Engineer: A phenylalanine sits among leucines, histidines and lysines at this site on our target, a PIN domain-containing protein from Burkholderiales.

The target sequence is: MILVDTNVFVDVIHHDPIWLNWSLRELSKAKQKNQLVTNFVVYAELHTHNTAGPHIDAFLNKLEIDLQDLTRPAAQLAASAFRTYRQRGGNKTGVLPDFFIGAHAQAEGFKLLTRDAGRYKTYFPKIKLICP

The starting minibinder, 91 residues long, is: SKKKRKKKLRKIINAIEDNTKNSKNSKEAKKAIIKSLKEIYNDEDDKDEEVDEILEAILEILEEYESDDEEEFEKQLKVILAFVIDQLALQ

This is the structural model for those sequences.
């Protein structure tokens, strides 16, 4: 199973002038051999970039993307990673979306398709990333 | 114009769907789809910079596809169709 990150969806839905080809290609390759999943954190972020909620739902449905809830193990892992972030000097006072997304993928053993691997490499090293 | 752009996006959708239905297998369907999409792309009387970027992305992906696996090709076409249908809806 492959969890699809927000930035990949945004690149495709809004046809990013730089990243459309990469994100569409990798989404297509992922779909060929895997069940695609995402979560309600990604879903919420998609709605901040796009006011056309019915279009987001239609897109996810046509791709047969499984929209999953966060699990208790994923929530605990997100909290642990965020504590490590703060211990290393991080300034944020709330758990960032990336920590929930990375924790979901790591806790469930999903691959993560993302255009931006930065925090995932640092805080979720067990994830097999599909990235540039 | 929005009206011309929607019409061009619908031509792309129809080309993919019609050539899939009318082809015996994925190899034949892929060849027919690429040919039809190139005809749409090369139509100088119907140029649209945004839609032509979409066509370039689709053609690159289809031309890179090397497998004869029917199920994998069908899944690839689902992604491409979902993308174009979403672009049509956003107009």
């Amino acid at each position: 199973m492959i969890l699809v990150d927000t930035n990949v969806f945004v690149d495709v839905i809004h046809h990013d002038p730089i990243w459309l080809n990469w994100s569409l290609r990798e989404l297509s390759k992922a779909k060929q051999k895997n069940q695609l999943v995402t979560n309600f954190v990604v879903y919420a972020e998609l709605h901040t970039h796009n006011t056309a909620g019915p279009h987001i739902d239609a897109f996810l449905n046509k791709l047969e993307i499984d929209l999953q809830d966060l699990t208790r193990p994923a929530a605990q892992l997100a909290a642990s990673a965020f504590r490590t972030y703060r211990q290393r000097g991080g300034n944020k006072t709330g758990v960032l979306p990336d920590f929930f997304i990375g924790a979901h993928a790591q806790a469930e053993g999903f691959k993560l398709l993302t255009r931006d691997a930065g925090r995932y490499k640092t805080y979720f090293p067990k994830i097999k990333l599909i990235c540039p | 114009s929005k009206k011309k752009r929607k019409k061009k996006l619908r031509k792309i959708i129809n080309a993919i769907e019609d050539n899939t239905k009318n082809s015996k297998n994925s190899k034949e369907a892929k060849k027919a789809i690429i040919k039809s999409l190139k005809e749409i792309y090369n139509d100088e009387d119907d140029k649209d910079e945004e839609v032509d970027e979409i066509l370039e992305a689709i053609l690159e992906i289809l031309e890179e596809y090397e497998s004869d696996d029917e199920e994998e090709f069908e899944k690839q076409l689902k992604v491409i169709l979902a993308f174009v249908i979403d672009q049509l809806a956003l107009q």

Analyst: The binder meets that mostly helical surface chiefly through its third and fourth helices. Every structure and outcome here is a computational prediction, not a measurement.

Engineer: Take the start as the working design, our best so far and the basis for comparison. For predicted binding, is V79Y an upgrade or a downgrade?

Analyst: A large downgrade. On helix 4, V79 nestles among target L27, S28, K31 and L63. Tyrosine probably overfills that space, and the binder has no reliable placement.

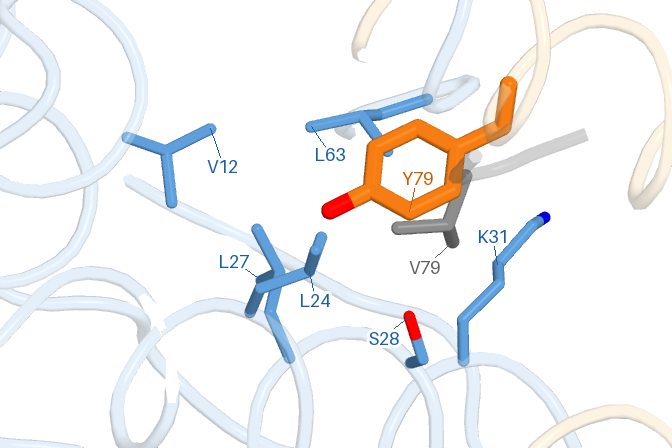
V79Y near target L27, S28, K31 and L63, with the old side chain gray, the new one orange and target residues blue. These views use one predicted model apiece and draw its polar contacts as dashes; only those that persist from model to model count as bonds in the text.

Engineer: Say whether I85M raises predicted binding.

Analyst: It doesn't; binding is about flat. Either hydrophobic side chain rests against target K62 from helix 4, so little changes and I85 stays.

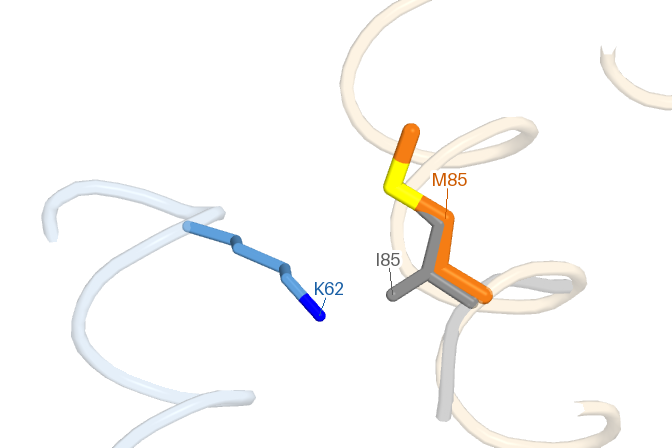
I85M beside target K62.

Engineer: Rate K78Q: helps, hurts, or neutral?

Analyst: Helps greatly, as modelled. On helix 4, lysine forms a salt bridge with target E64. Glutamine hydrogen-bonds to that residue and to the backbone of target K62, which may seat the helix better in this particular design. Q78 joins the working design.

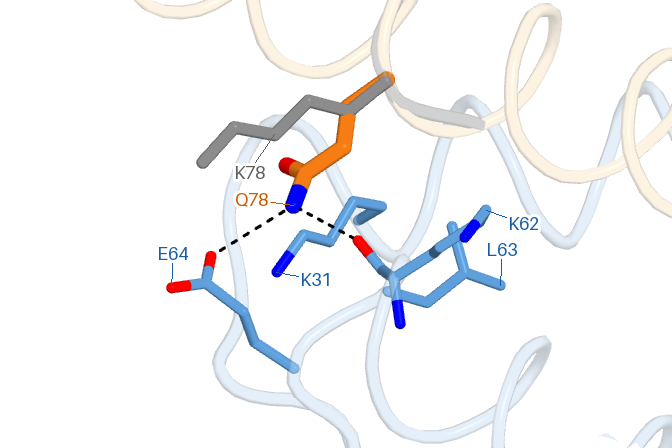
K78Q with target K31, K62, L63 and E64.

Engineer: Is K75D a predicted upgrade or downgrade?

Analyst: A large downgrade. K75, on helix 4, lies along target K31 and Q32, while the aspartate design finds no convincing fit. The short acid presumably cannot reproduce the packing of lysine's long chain.

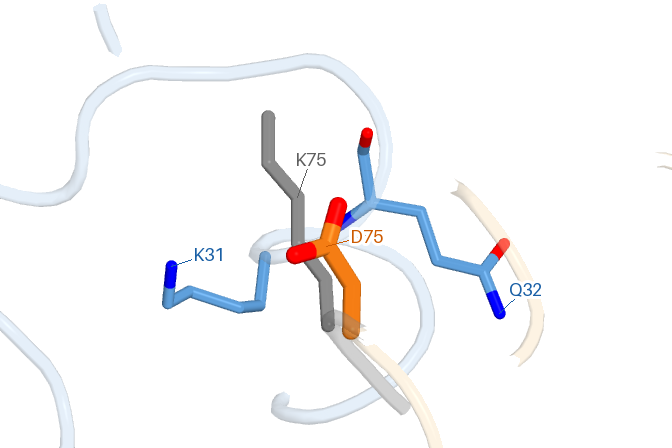
K75D beside target K31 and Q32.

Engineer: Does F83L raise computed binding?

Analyst: It doesn't; it lowers it. From helix 4, F83 covers target V12, L20 and L24. The smaller leucine misses L20, suggesting that this hydrophobic patch needs the ring's reach. Hydrogen bonds from binder E50 to target H15 and from binder Q87 to the target's V12 backbone also disappear.

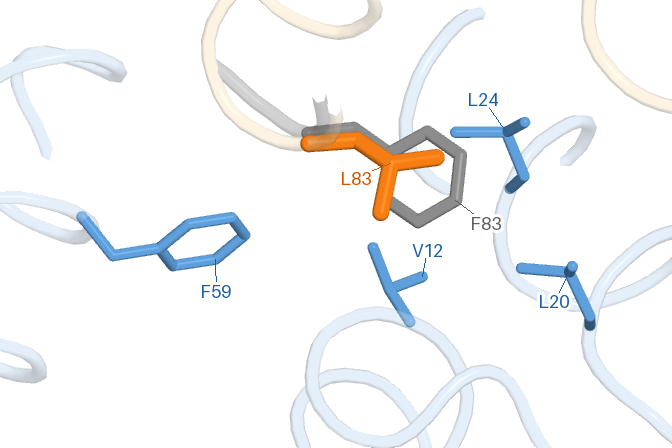
F83L among target V12, L20, L24 and F59.

Engineer: How do you rate E60Y, V79F and Q87S together?

Analyst: They hurt predicted binding badly. On helix 3, Y60 hydrogen-bonds to target R25 instead of N21. Binder F79 trades target K31 for L24, and binder S87 bonds to target H15 instead of the backbone of V12 and I13. Crowding at 79 is plausible, but no single replacement can be blamed.

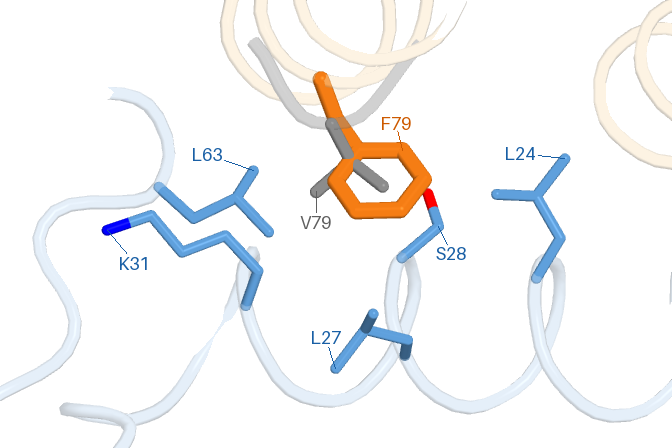
V79F among target L24, L27, S28, K31 and L63.

Engineer: Is the design with F83L, V84I and D86G an upgrade or a downgrade?

Analyst: A predicted downgrade. All three lie on helix 4. L83 retains only target V12, and G86 just grazes target I13 and F59, where aspartate leans on F59. Neither residue at binder position 84 makes steady contact. Thinner hydrophobic coverage may be responsible.

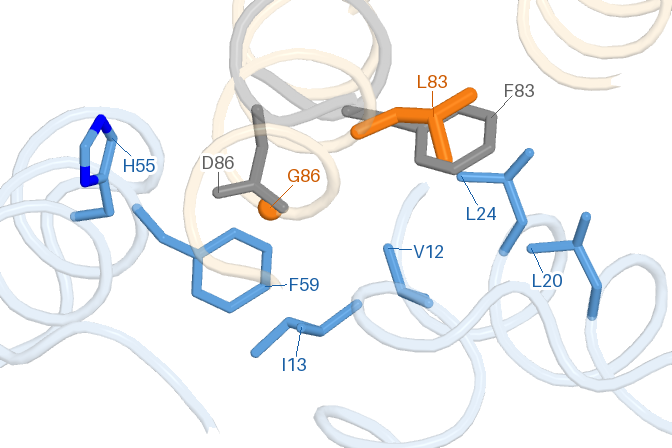
F83L and D86G with target V12, I13, L20, L24 and F59.

Engineer: Say whether Q78F raises modelled binding.

Analyst: It doesn't; it lowers it sharply. Phenylalanine's ring cannot make glutamine's hydrogen bonds to target K62 and E64, and the complex becomes uncertain. This spot seems to suit a long polar side chain.

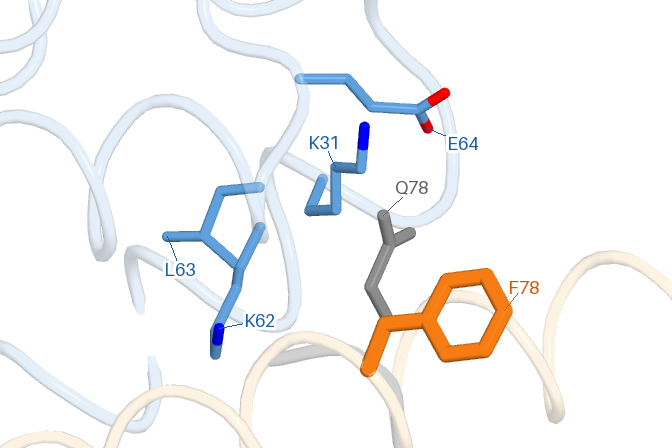
Q78F, overlaid on the earlier design's pose, near target K62, L63 and E64.

Engineer: Does Q87F help, hurt, or make no difference?

Analyst: It hurts, by prediction. Q87 hydrogen-bonds to the backbone of target V12 and I13, whereas phenylalanine rests on target H15. That ring contact apparently cannot repay the lost bonds.

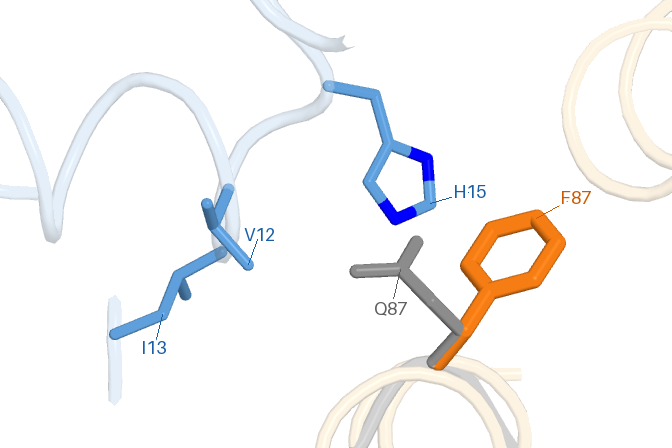
Q87F with target V12, I13 and H15.

Engineer: For expected binding, is K75Y an upgrade or a downgrade?

Analyst: A steep downgrade. Lysine's packing along target K31 and Q32 gives way to an unresolved arrangement. With aspartate also faring poorly, I infer a preference for a long, flexible chain, perhaps a positive one.

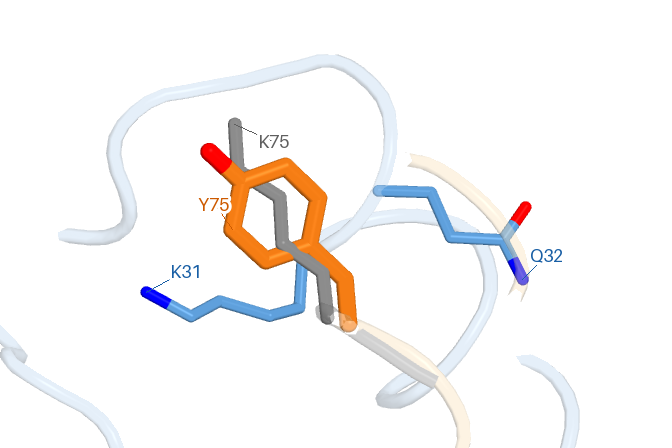
K75Y next to target K31 and Q32.

Engineer: Say whether D86I raises predicted binding.

Analyst: It does, by a lot. Aspartate touches target F59 alone, while isoleucine spans target I13, H55 and F59. A branched hydrocarbon probably suits this largely nonpolar patch better than a charge that prefers water. Nearby, binder A89 gains target H55, and binder L90 shifts from there to target I13. The working design takes I86.

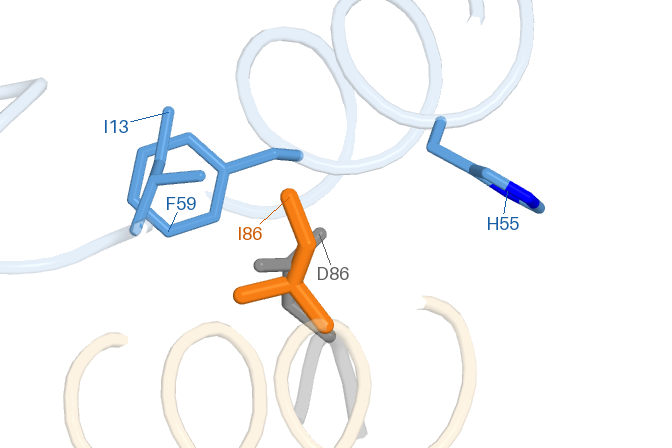
D86I with target I13, H55 and F59.

Engineer: Rate E50D, K75G and I86R as a set.

Analyst: They hurt severely in the prediction, leaving no dependable pose. E50, on helix 3, only brushes target H15. Glycine removes the side chain lying on target K31 and Q32, and arginine brings charge back beside target F59. Either could matter, but their effects aren't separable.

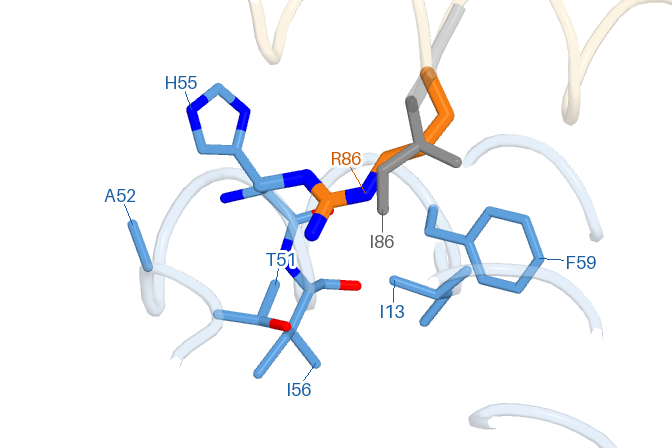
I86R near target I13, H55 and F59.

Engineer: Are E64M, Q76R and Q78S together an upgrade or a downgrade?

Analyst: A large computed downgrade. Binder position 64, on helix 3, skims target R25 either way. On helix 4, R76 extends from target Q32 to S28 and K29, but the short S78 loses the hydrogen bonds to target K62 and E64. Binder E72 also loses its salt bridge to target K33. Those losses may outweigh the added packing.

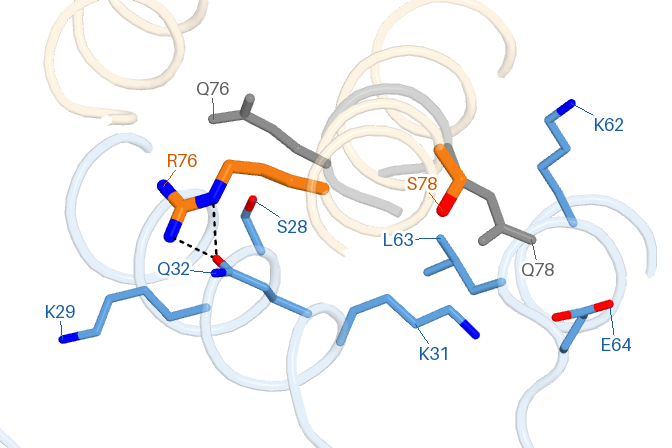
Q78S and Q76R with target S28, K29, Q32, K62 and E64.

Engineer: Do I54A, I61L and Q76M raise predicted binding?

Analyst: They do. On helix 3, L61 adds target S28 to isoleucine's contacts with L24 and R25, and binder A54 grazes target H15 and L20, where isoleucine has no steady contact. Binder M76, like glutamine, lies on target Q32, and binder E53 gains a hydrogen bond to target H15. The fit may be snugger, though credit belongs to the group. All three enter the working design.

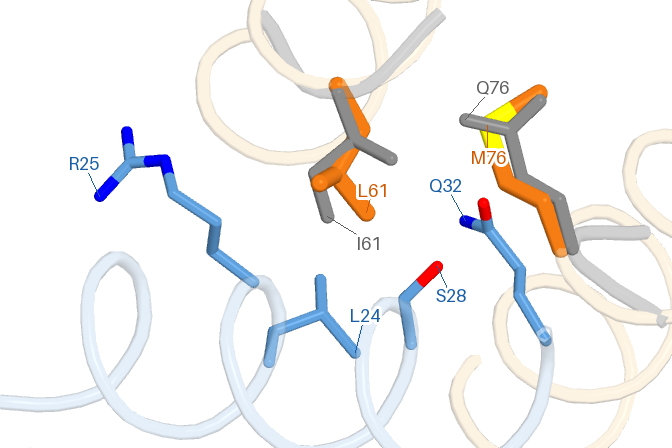
I61L and Q76M with target L24, R25, S28 and Q32.

Engineer: Rate E72S: helps, hurts, or neutral?

Analyst: About neutral, as computed. Early in helix 4, E72 touches target Q32 and forms a salt bridge with target K33. Serine keeps only the Q32 contact, so the bridge looks dispensable. E72 stays.

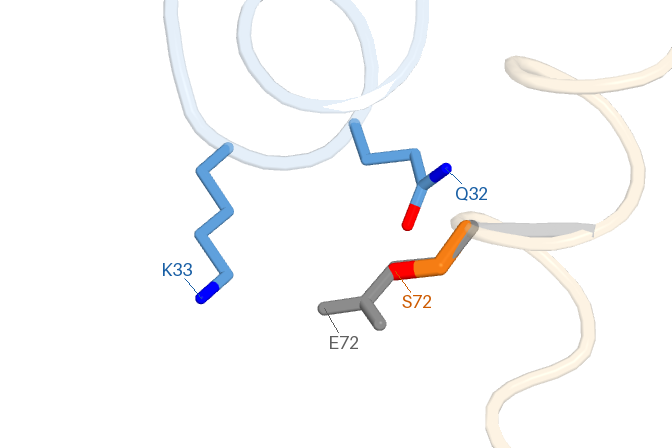
E72S beside target Q32 and K33.

Engineer: Is A82W a modelled upgrade or downgrade?

Analyst: A downgrade. Both side chains meet target F59, K62 and L63 from helix 4. With tryptophan, however, binder Q78 loses its bond to target E64 and binder V79 loses target L63, as though the bulk wedges the surfaces apart.

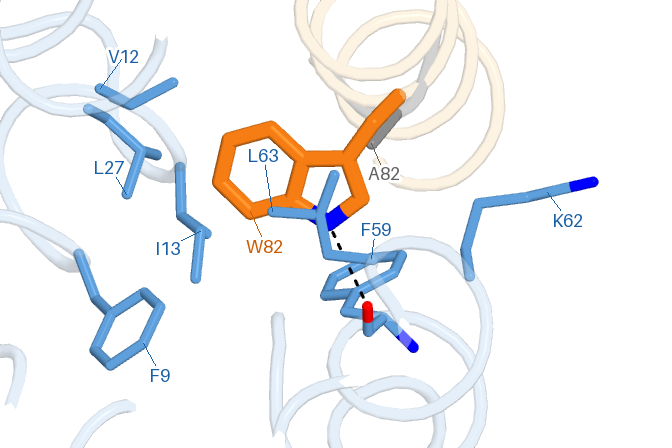
A82W among target residues including F59, K62 and L63.

Engineer: Say whether E72I raises expected binding.

Analyst: It doesn't; it lowers it greatly. Glutamate lies against target Q32 and K33, but the isoleucine design cannot be placed with confidence. Since serine is tolerated, hydrophobicity or branching is a likelier cause than lost charge.

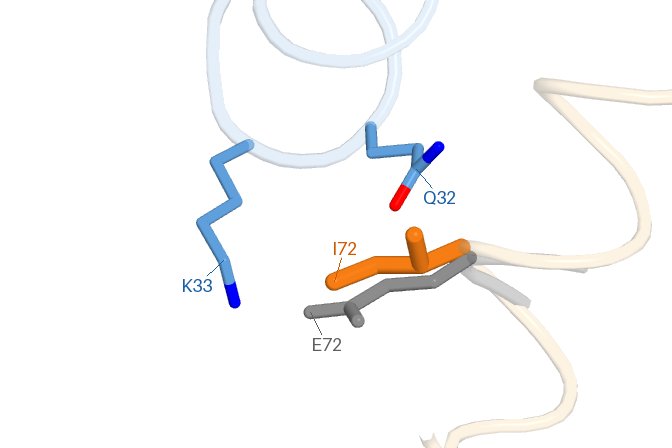
E72I, overlaid on the earlier design's pose, beside target Q32 and K33.

Engineer: How do E64K, E72M and L90Q rate together?

Analyst: They hurt predicted binding heavily. Binder E64K puts a positive charge opposite its salt-bridge partner, target R25. E72M sets a hydrophobic chain by target Q32 and K33, and L90Q, late in helix 4, sets a polar one by target I13. No trustworthy pose emerges to show which matters.

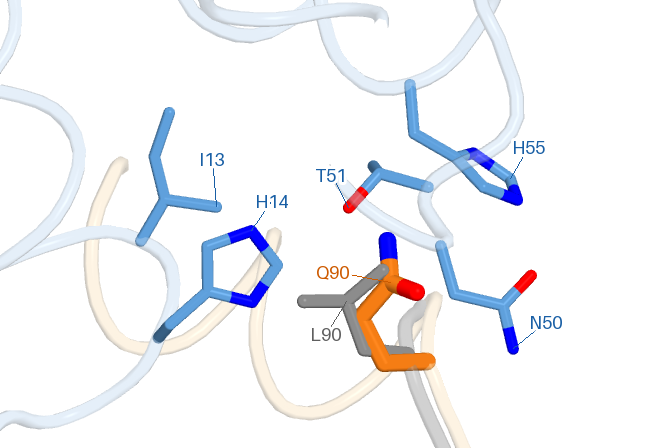
L90Q, overlaid on the earlier design's pose, near target I13, H14 and H55.

Engineer: For predicted binding, is Q78K an upgrade or a downgrade?

Analyst: Neither; a sideways move. Lysine restores the salt bridge to target E64 in place of glutamine's hydrogen bonds to target K62 and E64. The contacts don't explain why this choice matters so much in the starting design and so little here. Q78 stays.

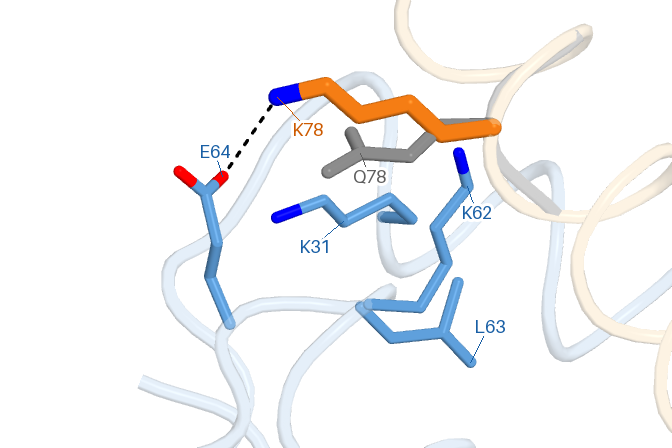
Q78K with target K31, K62, L63 and E64.

Engineer: Which design comes out best overall?

Analyst: The one carrying I54A, I61L, Q76M, K78Q and D86I, predicted to bind far better than the start, with a confidently modelled interface.

Its sequence is: SKKKRKKKLRKIINAIEDNTKNSKNSKEAKKAIIKSLKEIYNDEDDKDEEVDEALEAILELLEEYESDDEEEFEKMLQVILAFVIIQLALQ

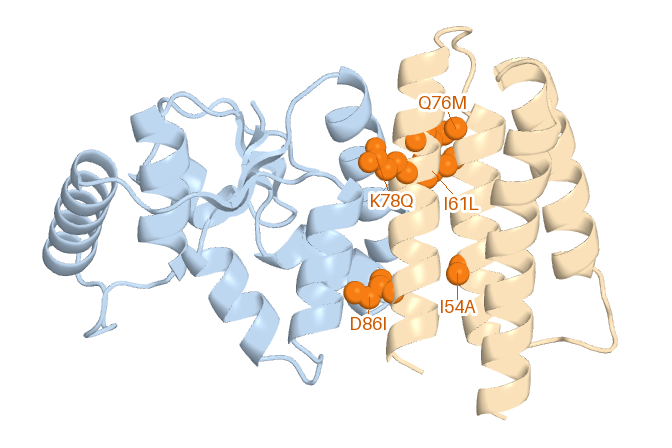
The whole final complex, with the target pale blue, the binder pale orange and side chains that differ from the start as orange spheres.

Engineer: What does this target want from a binder?

Analyst: The predictions favor a carefully sized hydrophobic face on helix 4: compact V79 and A82 by target L63, aromatic F83 across target V12, L20 and L24, and I86 against target I13, H55 and F59. Helix 3 adds L61 over target L24, though its benefit is seen only together with A54 and M76.

Around that face, they favor polar binder residues: lysine at 75 along target K31 and Q32, glutamine at 87 for the target's backbone, and glutamate or serine at 72. Position 78 should reach target E64, with glutamine, or about equally with lysine in the final design. They argue against large rings at 75, 78, 79, 82 and 87, aspartate at 75 or 86, leucine at 83 and isoleucine at 72.